# Nanobody design against a putative uroporphyrin-III c-methyltransferase

The target is a putative uroporphyrin-III c-methyltransferase from Gammaproteobacteria.

Target sequence, possibly one domain of the protein: MIVCKRVYEDKDGYNEGYRVLVDKLWPRGVKKADFHYDEWNKAVAPSTELRKWFHETEDFAEFTQRYNKELEASPENWQSLLAIAKEKSLVLLYSGKDEQHNNAVVLKNFLEHRLSEIK

Starting nanobody, numbered sequentially along the chain: EVQLVESGGGLVQAGGSLGLSCSASGLTSIPILSGWYRQAPGKQREFVARILYNGYIDYADTVKGRFTISRDNAKNTVYLQMNSLKPEDTAVYYCSSIGRNLETYWGQGTLVTVSS

The two are predicted to dock like this:
């Protein structure tokens, strides 16, 4: 099971889930000592250029296409997340305000598709 | 050809200790995830312990504080130290690894019997 959780809305840790921050930048106003995470995977986050472009345009459909292309080009950035998801719940942590249109949602759908392709 | 071979199983009295080893051959890289599972007679195989490539470790609640998983990457070997054994720990213990090719490999199993 793969779930997305906004960092600022995450009151209780999911003890049976592997918690990975998938943003390039550390969430503003959050101390590392106060935040429960197992991994910060900056490499899997959208490129800085794509993140800025999406912030300006808010075109989620095009963001999705371009982010999927970035993911396809660099399997080394997400292969460990896929392997973990085969064995336990994966919690994708993100900081953006829009809970429906963000990088974690795109990554979740990408990983779920890849997971369905492995036997 | 990837092969995982468990060793160290046997008969032990309740309260005793036993160490299991899982040697891997044919792996081209360190596995993303390695772990131990067990299957008691008439039950489904259940998770015991896992260790990730980055050192993350978790345990089933039933073994926390009693079992310790560890890894020696130079020997391609994963260990399970089992202390304070109970009769309900009796099972065939299997090691498993998930490679970077996302294939799951299983050992043949080693029997652990804990007598009261």
């Amino acid at each position: 099971m793969i779930v997305c959780k906004r960092v600022y809305e995450d009151k209780d840790g999911y003890n049976e889930g592997y918690r990975v921050l998938v943003d390039k930048l550390w969430p503003r106003g959050v101390k590392k000592a106060d935040f429960h995470y197992d991994e910060w995977n900056k490499a899997v986050a959208p490129s800085t250029e794509l993140r800025k472009w999406f912030h300006e345009t808010e075109d989620f459909a095009e963001f999705t296409q371009r982010y999927n292309k970035e993911l396809e080009a660099s399997p080394e950035n997400w292969q460990s997340l896929l392997a973990i998801a085969k064995e336990k719940s994966l919690v994708l942590l993100y900081s953006g305000k829009d809970e429906q249109h963000n990088n974690a949602v795109v990554l979740k759908n990408f990983l779920e598709h890849r997971l369905s392709e492995i036997k | 050809e990837v092969q995982l071979v468990e060793s160290g199983g046997g008969l032990v009295q309740a309260g005793g200790s036993l160490g299991l080893s899982c040697s891997a051959s044919g792996l081209t890289s360190i596995p993303i995830l390695s772990g131990w599972y067990r299957q008691a007679p008439g039950k489904q195989r259940e998770f015991v312990a896992r260790i990730l490539y980055n050192g993350y470790i978790d345990y089933a609640d039933t073994v926390k504080g009693r079992f310790t998983i560890s890894r020696d990457n130079a020997k391609n070997t994963v260990y399970l130290q089992m202390n304070s054994l109970k009769p309900e720990d009796t099972a065939v213990y299997y090691c498993s690894s998930i490679g970077r090719n996302l294939e799951t490999y299983w050992g043949q199993g080693t029997l652990v019997t804990v007598s009261s």

All structures and outcomes here are computed, not measured: each effect comes from comparing how a model rates the predicted interfaces.

## 1. R100H

What happens when R100, in the binder's CDR3, becomes histidine?

Prediction: The swap is predicted to be neutral. R100 only grazes the target's Q79, while H100 hydrogen-bonds to it through the backbone. That bond brings no clear gain, which suggests that this side chain matters little. The starting design remains the baseline.

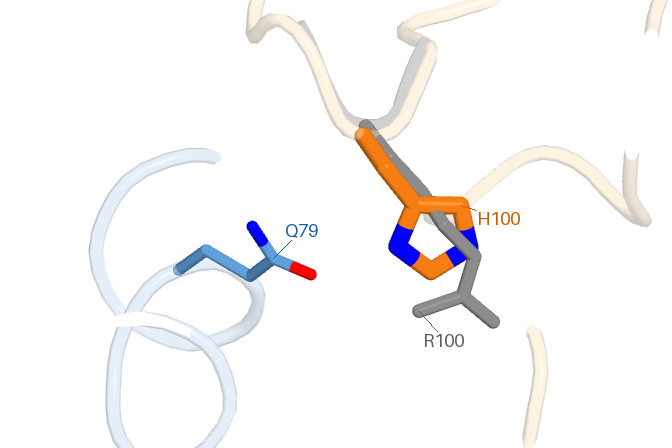
R100H beside the target's Q79, with the old side chain in gray, the new one in orange and target residues in blue. Only one of the repeated predictions is pictured each time, with dashes for its possible hydrogen bonds; the text follows the consensus of the predictions, so the two can differ.

## 2. Y56Q

How does the binder fare with glutamine in place of Y56 in CDR2?

Prediction: This mutant is predicted to be deleterious. Y56 lies against the target's Y18 and D38 and hydrogen-bonds to its K88, whereas Q56 keeps only the Y18 contact. A flexible amide probably cannot cover as much surface as the ring. The baseline keeps tyrosine.

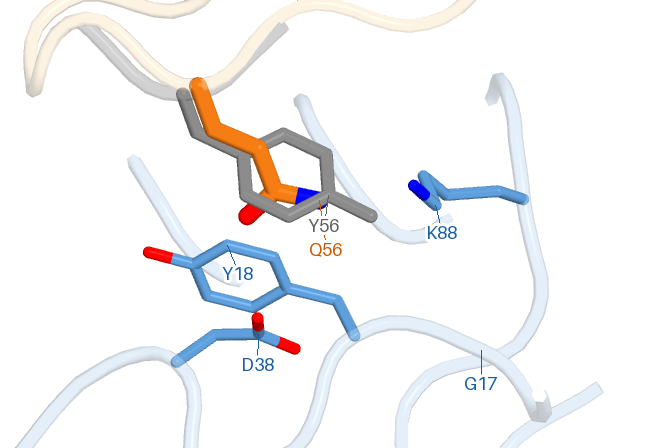
Y56Q with the target's G17, Y18, D38 and K88.

## 3. Y56L

What about leucine at the same position?

Prediction: A deleterious effect is predicted here too, and the swap is dropped. L56 preserves the packing on the target's Y18 and D38, and the binder's L102 gains a contact with target I118. But leucine has no hydroxyl to bond with K88. Hydrophobic bulk alone seems insufficient, perhaps because it falls short of that lysine.

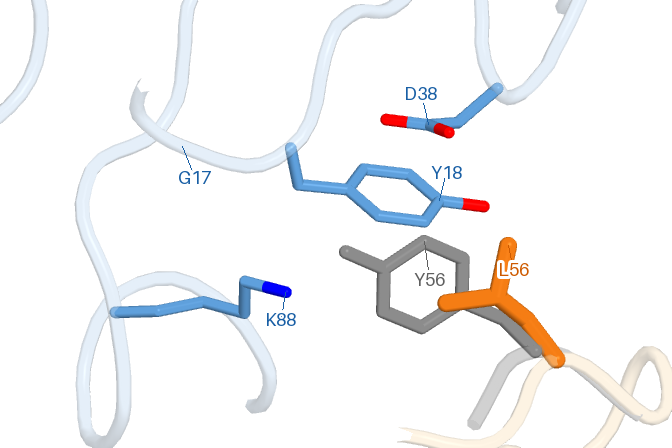
Y56L with the target's G17, Y18, D38 and K88.

## 4. L52F

What follows from changing the CDR2 residue L52 to phenylalanine?

Prediction: The change is predicted to be strongly deleterious. L52 nestles against the target's Y18, on a strand, and I84, on a helix. With F52, the model finds no reliable way to place the binder. A rigid ring may be too large for this hydrophobic space, and leucine stays.

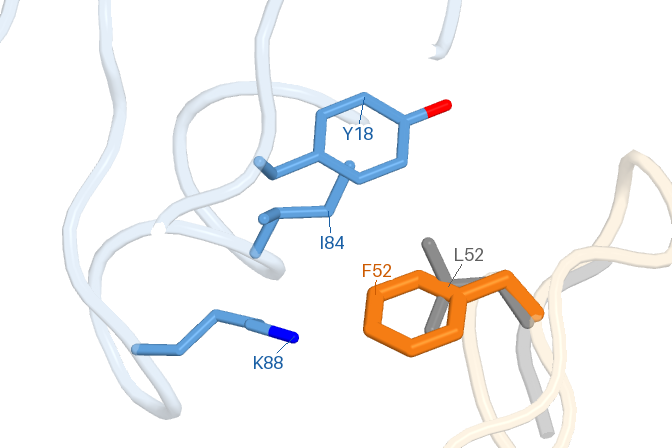
L52F with the target's Y18, I84 and K88.

## 5. I98Y

What does tyrosine do in place of I98 in CDR3?

Prediction: It is expected to be highly deleterious. I98 rests on the target's K86 and E87, whose side chains offer nonpolar stems beneath their charged tips. The mutant has no dependable binding pose, possibly because the longer tyrosine crowds the helix. The baseline is unchanged.

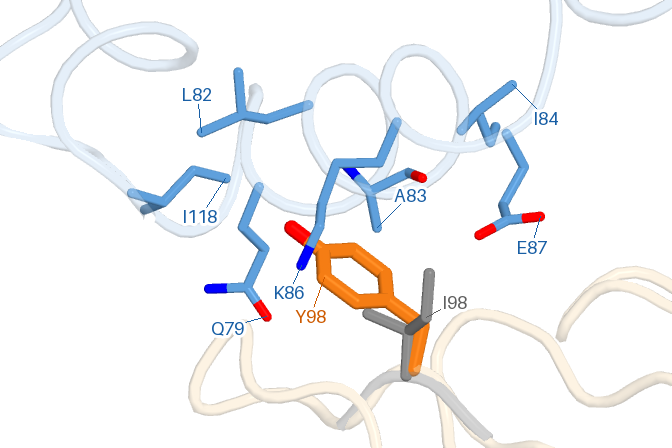
I98Y laid onto the earlier design's pose, with target residues including A83, K86 and E87.

## 6. Y56P

What is the effect of proline at the binder's position 56?

Prediction: The predicted effect is severely deleterious, more so than with glutamine or leucine. Tyrosine's contacts with the target's Y18, D38 and K88 give way to a complex that cannot be modelled with confidence. Proline removes the aromatic ring and also restricts the backbone, which may distort CDR2. It is not kept.

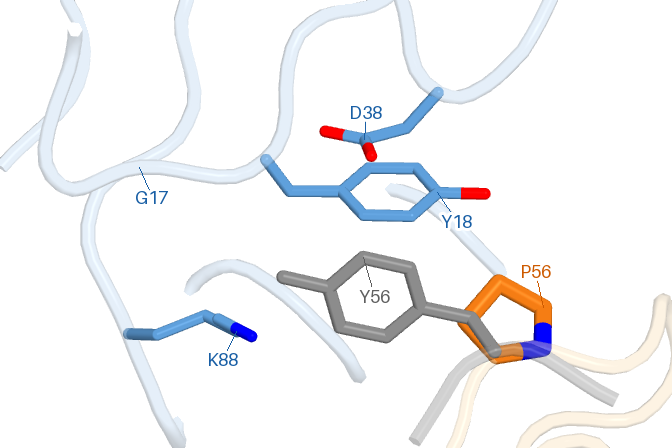
Y56P with the target's G17, Y18, D38 and K88.

## 7. L102E

How does the design respond when L102 in CDR3 becomes glutamate?

Prediction: This swap is predicted to be strongly deleterious and is set aside. L102 packs against the target's L82 and A83, while its backbone hydrogen-bonds to K86. No trustworthy pose emerges for E102. Pressing a carboxylate onto this nonpolar patch would strip away its water with little in return, a likely reason for the loss.

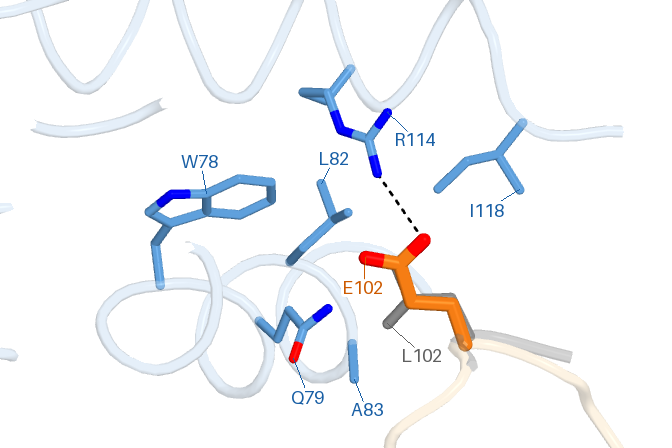
L102E with target residues including L82, A83 and I118.

## 8. N54G

What happens if the binder's N54, in CDR2, is reduced to glycine?

Prediction: The mutant is predicted to be deleterious. N54 hydrogen-bonds to the target's Y18, but G54 makes no lasting contact, and the neighboring binder residue Y53 loses its packing on target S80. The asparagine may both grip the target and steady its own loop. It stays in the baseline.

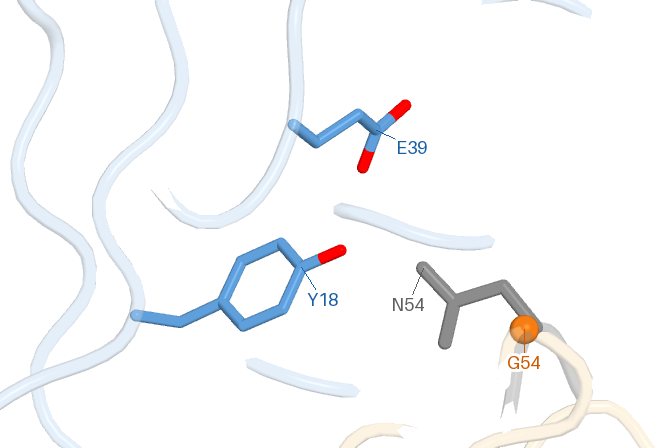
N54G with the target's Y18 and E39.

## 9. T104W

What comes of swapping the CDR3 residue T104 for tryptophan?

Prediction: A large deleterious effect is predicted. T104 forms a hydrogen bond with the target's K86, and with W104 the binder's placement becomes uncertain. Tryptophan removes the small hydroxyl and adds considerable bulk, either of which could be responsible. Threonine is retained.

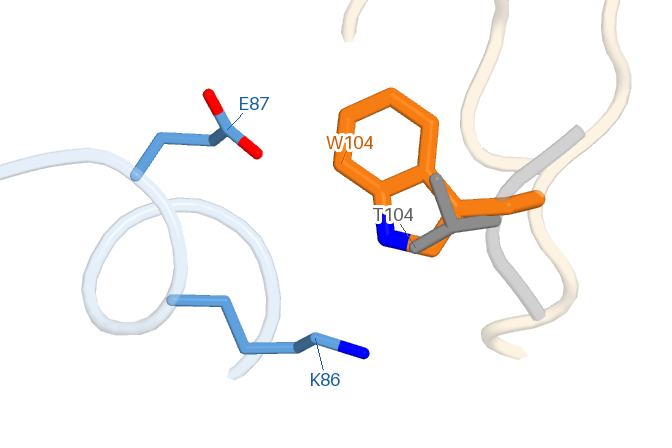
T104W with the target's K86 and E87.

## 10. I32K

How does lysine compare with I32 in the binder's CDR1?

Prediction: Lysine is predicted to be highly deleterious. I32 lies along the target helix at Q79, S80 and A83. K32 holds no consistent contact, and the binder adopts a different pose. This uncharged stretch probably favors a nonpolar partner over a charge that needs water. The baseline stands.

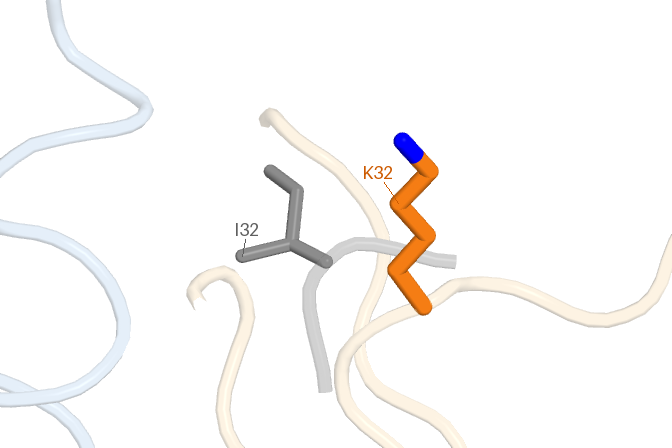
I32K, with the old binder laid onto the new pose and no target residue close enough to be drawn.

## 11. L102D

What if the binder's L102 becomes aspartate?

Prediction: Like glutamate, aspartate is predicted to be strongly deleterious. Leucine's packing on the target's L82 and A83 and its backbone bond to K86 are replaced by no convincing pose. Acids of both lengths fare poorly, so the patch appears to reject negative charge despite the nearby lysine. The baseline keeps L102.

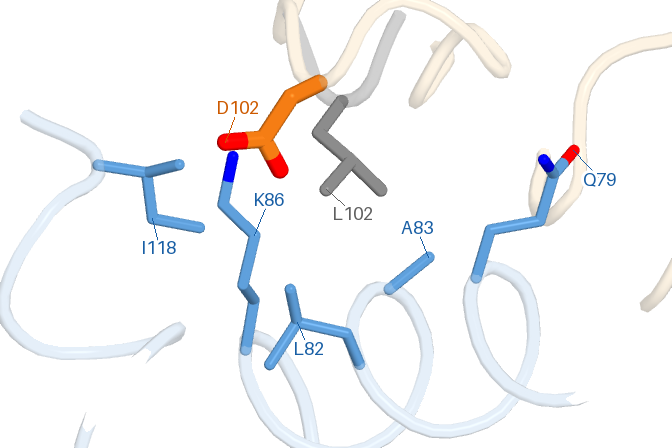
L102D laid onto the earlier design's pose, with target residues including L82, A83 and K86.

## 12. L33V

What does shortening the CDR1 residue L33 to valine do?

Prediction: The swap is predicted to be beneficial. L33 leans on the target's charged E87, whereas V33 packs on the hydrophobic I84, plausibly a better match for a nonpolar side chain. Elsewhere, binder Y56 gains packing on target K88, and binder I32 loses touch with target Q79. This mutant becomes the baseline.

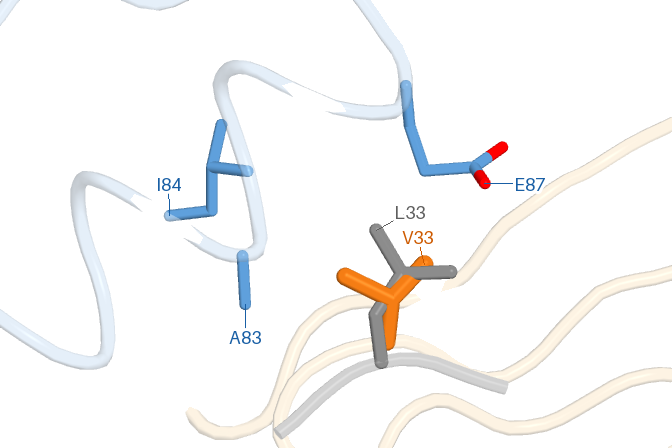
L33V with the target's A83, I84 and E87.

## 13. Y53G

With V33 in place, what happens when Y53 in CDR2 becomes glycine?

Prediction: The outcome is predicted to be severely deleterious. In the baseline, Y53 packs on the target's S80 and hydrogen-bonds to its E39. G53 has no stable contact, and the pose shifts. The binder's N54 and Y56 now reach target E39, and its R50 trades a bond to the backbone of target E87 for a salt bridge with that residue. Meanwhile, binder I32 and V33 come away from target A83 and I84. The tyrosine seems to keep the binder seated on the helix, and it stays.

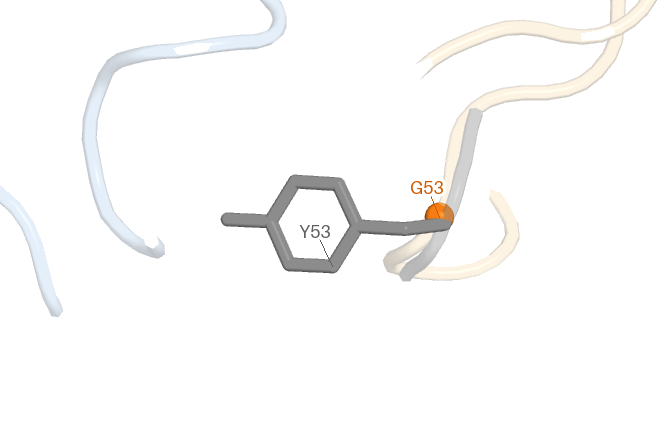
Y53G, with the old binder laid onto the new pose and no target residue close enough to be drawn.

## 14. I32F

How does the binder fare with phenylalanine at CDR1 position 32?

Prediction: A beneficial effect is predicted. In the baseline, I32 touches the target's S80 and A83. F32 keeps both and regains Q79. Read alongside the lysine mutant, this suggests that the helix face rewards a broad nonpolar side chain. The new baseline carries both L33V and I32F.

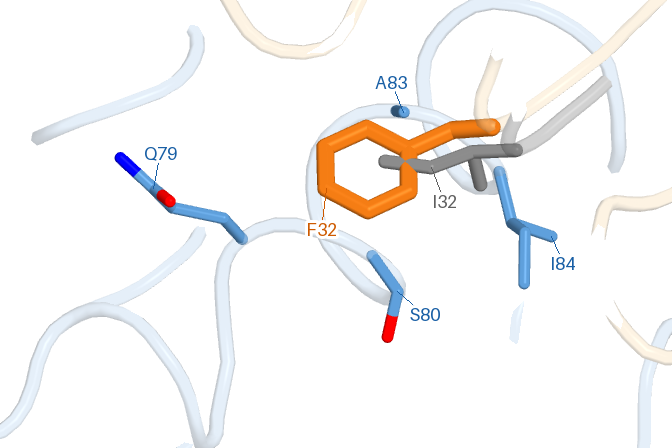
I32F with the target's Q79, S80, A83 and I84.

## 15. R50N

What results from replacing the binder's R50, in CDR2, with asparagine?

Prediction: The replacement is predicted to be strongly deleterious. R50 packs against the target's E87 and K88, although its positive charge sits close to that of K88. The mutant takes up a different pose, in which N50 merely brushes target A61. Arginine's reach and its complementarity to E87 probably outweigh any repulsion, and the baseline keeps it.

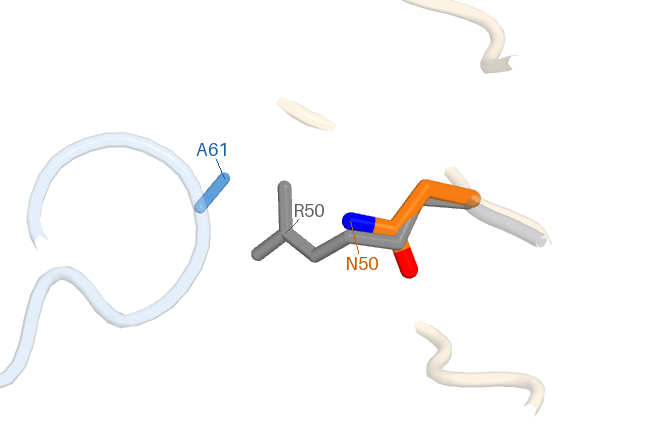
R50N, with the old binder laid onto the new pose and the target's A61 drawn.

## 16. L102F

What does phenylalanine do at the binder's position 102?

Prediction: This mutant is predicted to be highly deleterious and is discarded. L102 now packs on the target's L82, A83 and I118, with its backbone bonded to K86. F102 keeps all of these and adds Q79. Elsewhere, binder V33 gains target E87, binder Y56 switches from packing on target K88 to hydrogen-bonding with it, and binder I98 loses target A83. These contacts do not explain so large a drop, though the ring may fit less comfortably than leucine.

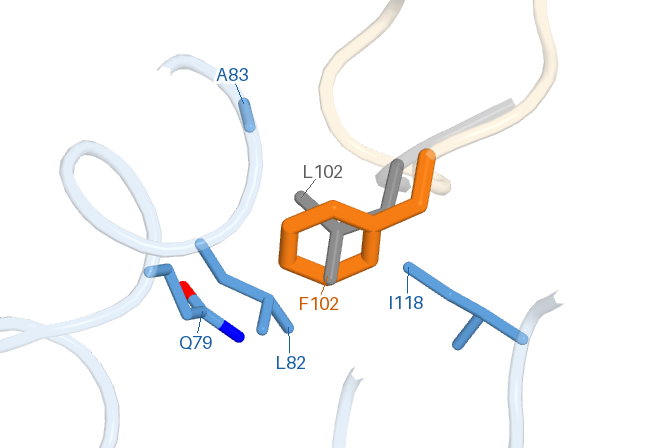
L102F with the target's Q79, L82, A83 and I118.

## 17. Y56E

What happens when the binder's Y56 becomes glutamate?

Prediction: Glutamate is predicted to be deleterious. Y56 packs on the target's Y18, D38 and K88. E56 keeps only Y18, forms no salt bridge with K88, and brings its negative charge close to D38. Binder R50 also loses its packing on target K88, while binder V33 gains target E87. As with the other swaps here, losing the ring is the likely cost, perhaps compounded by repulsion. Tyrosine stays.

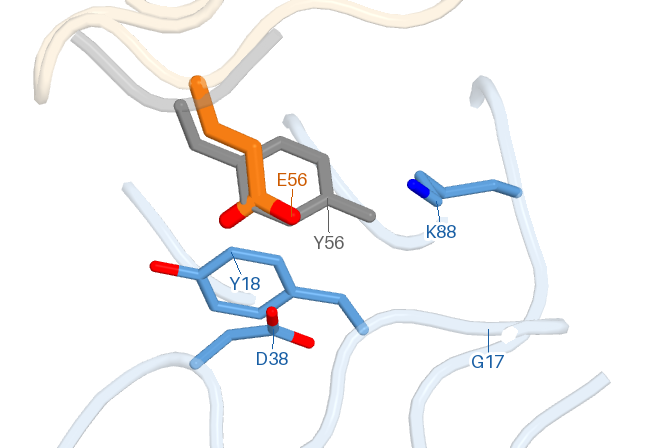
Y56E with the target's G17, Y18, D38 and K88.

## The best design and what the target wants

The best design carries L33V and I32F. Its interface is modelled with confidence and is predicted to be much better than that of the starting nanobody.

Final sequence: EVQLVESGGGLVQAGGSLGLSCSASGLTSIPFVSGWYRQAPGKQREFVARILYNGYIDYADTVKGRFTISRDNAKNTVYLQMNSLKPEDTAVYYCSSIGRNLETYWGQGTLVTVSS

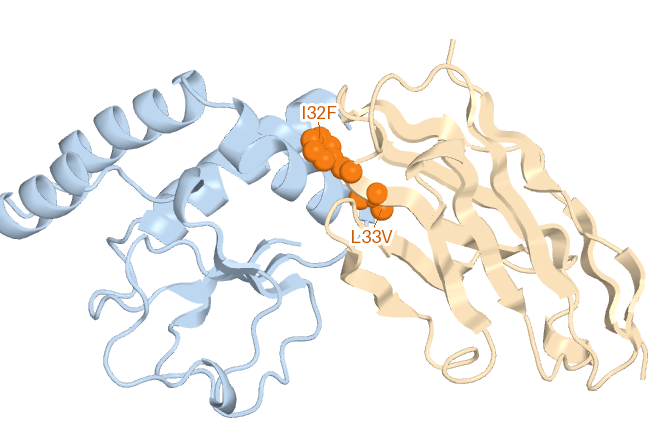
The final complex, with the target in pale blue, the binder in pale orange and the side chains that differ from the start as orange spheres.

Along the target helix from Q79 to E87, the predictions favor nonpolar side chains of well-matched size. The binder's F32 spreads over target Q79, S80 and A83, and its small V33 meets A83 and I84. Leucine suits binder position 52, against target Y18 and I84, and position 102, against L82, A83 and I118. Isoleucine suits position 98, against target A83, K86 and E87.

Around this core, the predictions favor keeping the binder's aromatic and polar residues: Y53 on target S80, N54 bonded to Y18, Y56 across Y18, D38 and K88, T104 bonded to K86, and the long R50 against E87 and K88. The binder's Y37 also hydrogen-bonds to target E87, and its D58 forms a salt bridge with K88, though neither was varied. Position 100 accepts arginine or histidine about equally.

The predictions disfavor lysine at binder position 32, acids at 102, shortening R50, glycine at 53 or 54, and every replacement tried for Y56, especially proline. Aromatic bulk helps at position 32, but the rings tried at 52, 98, 102 and 104 are all predicted to be strongly deleterious.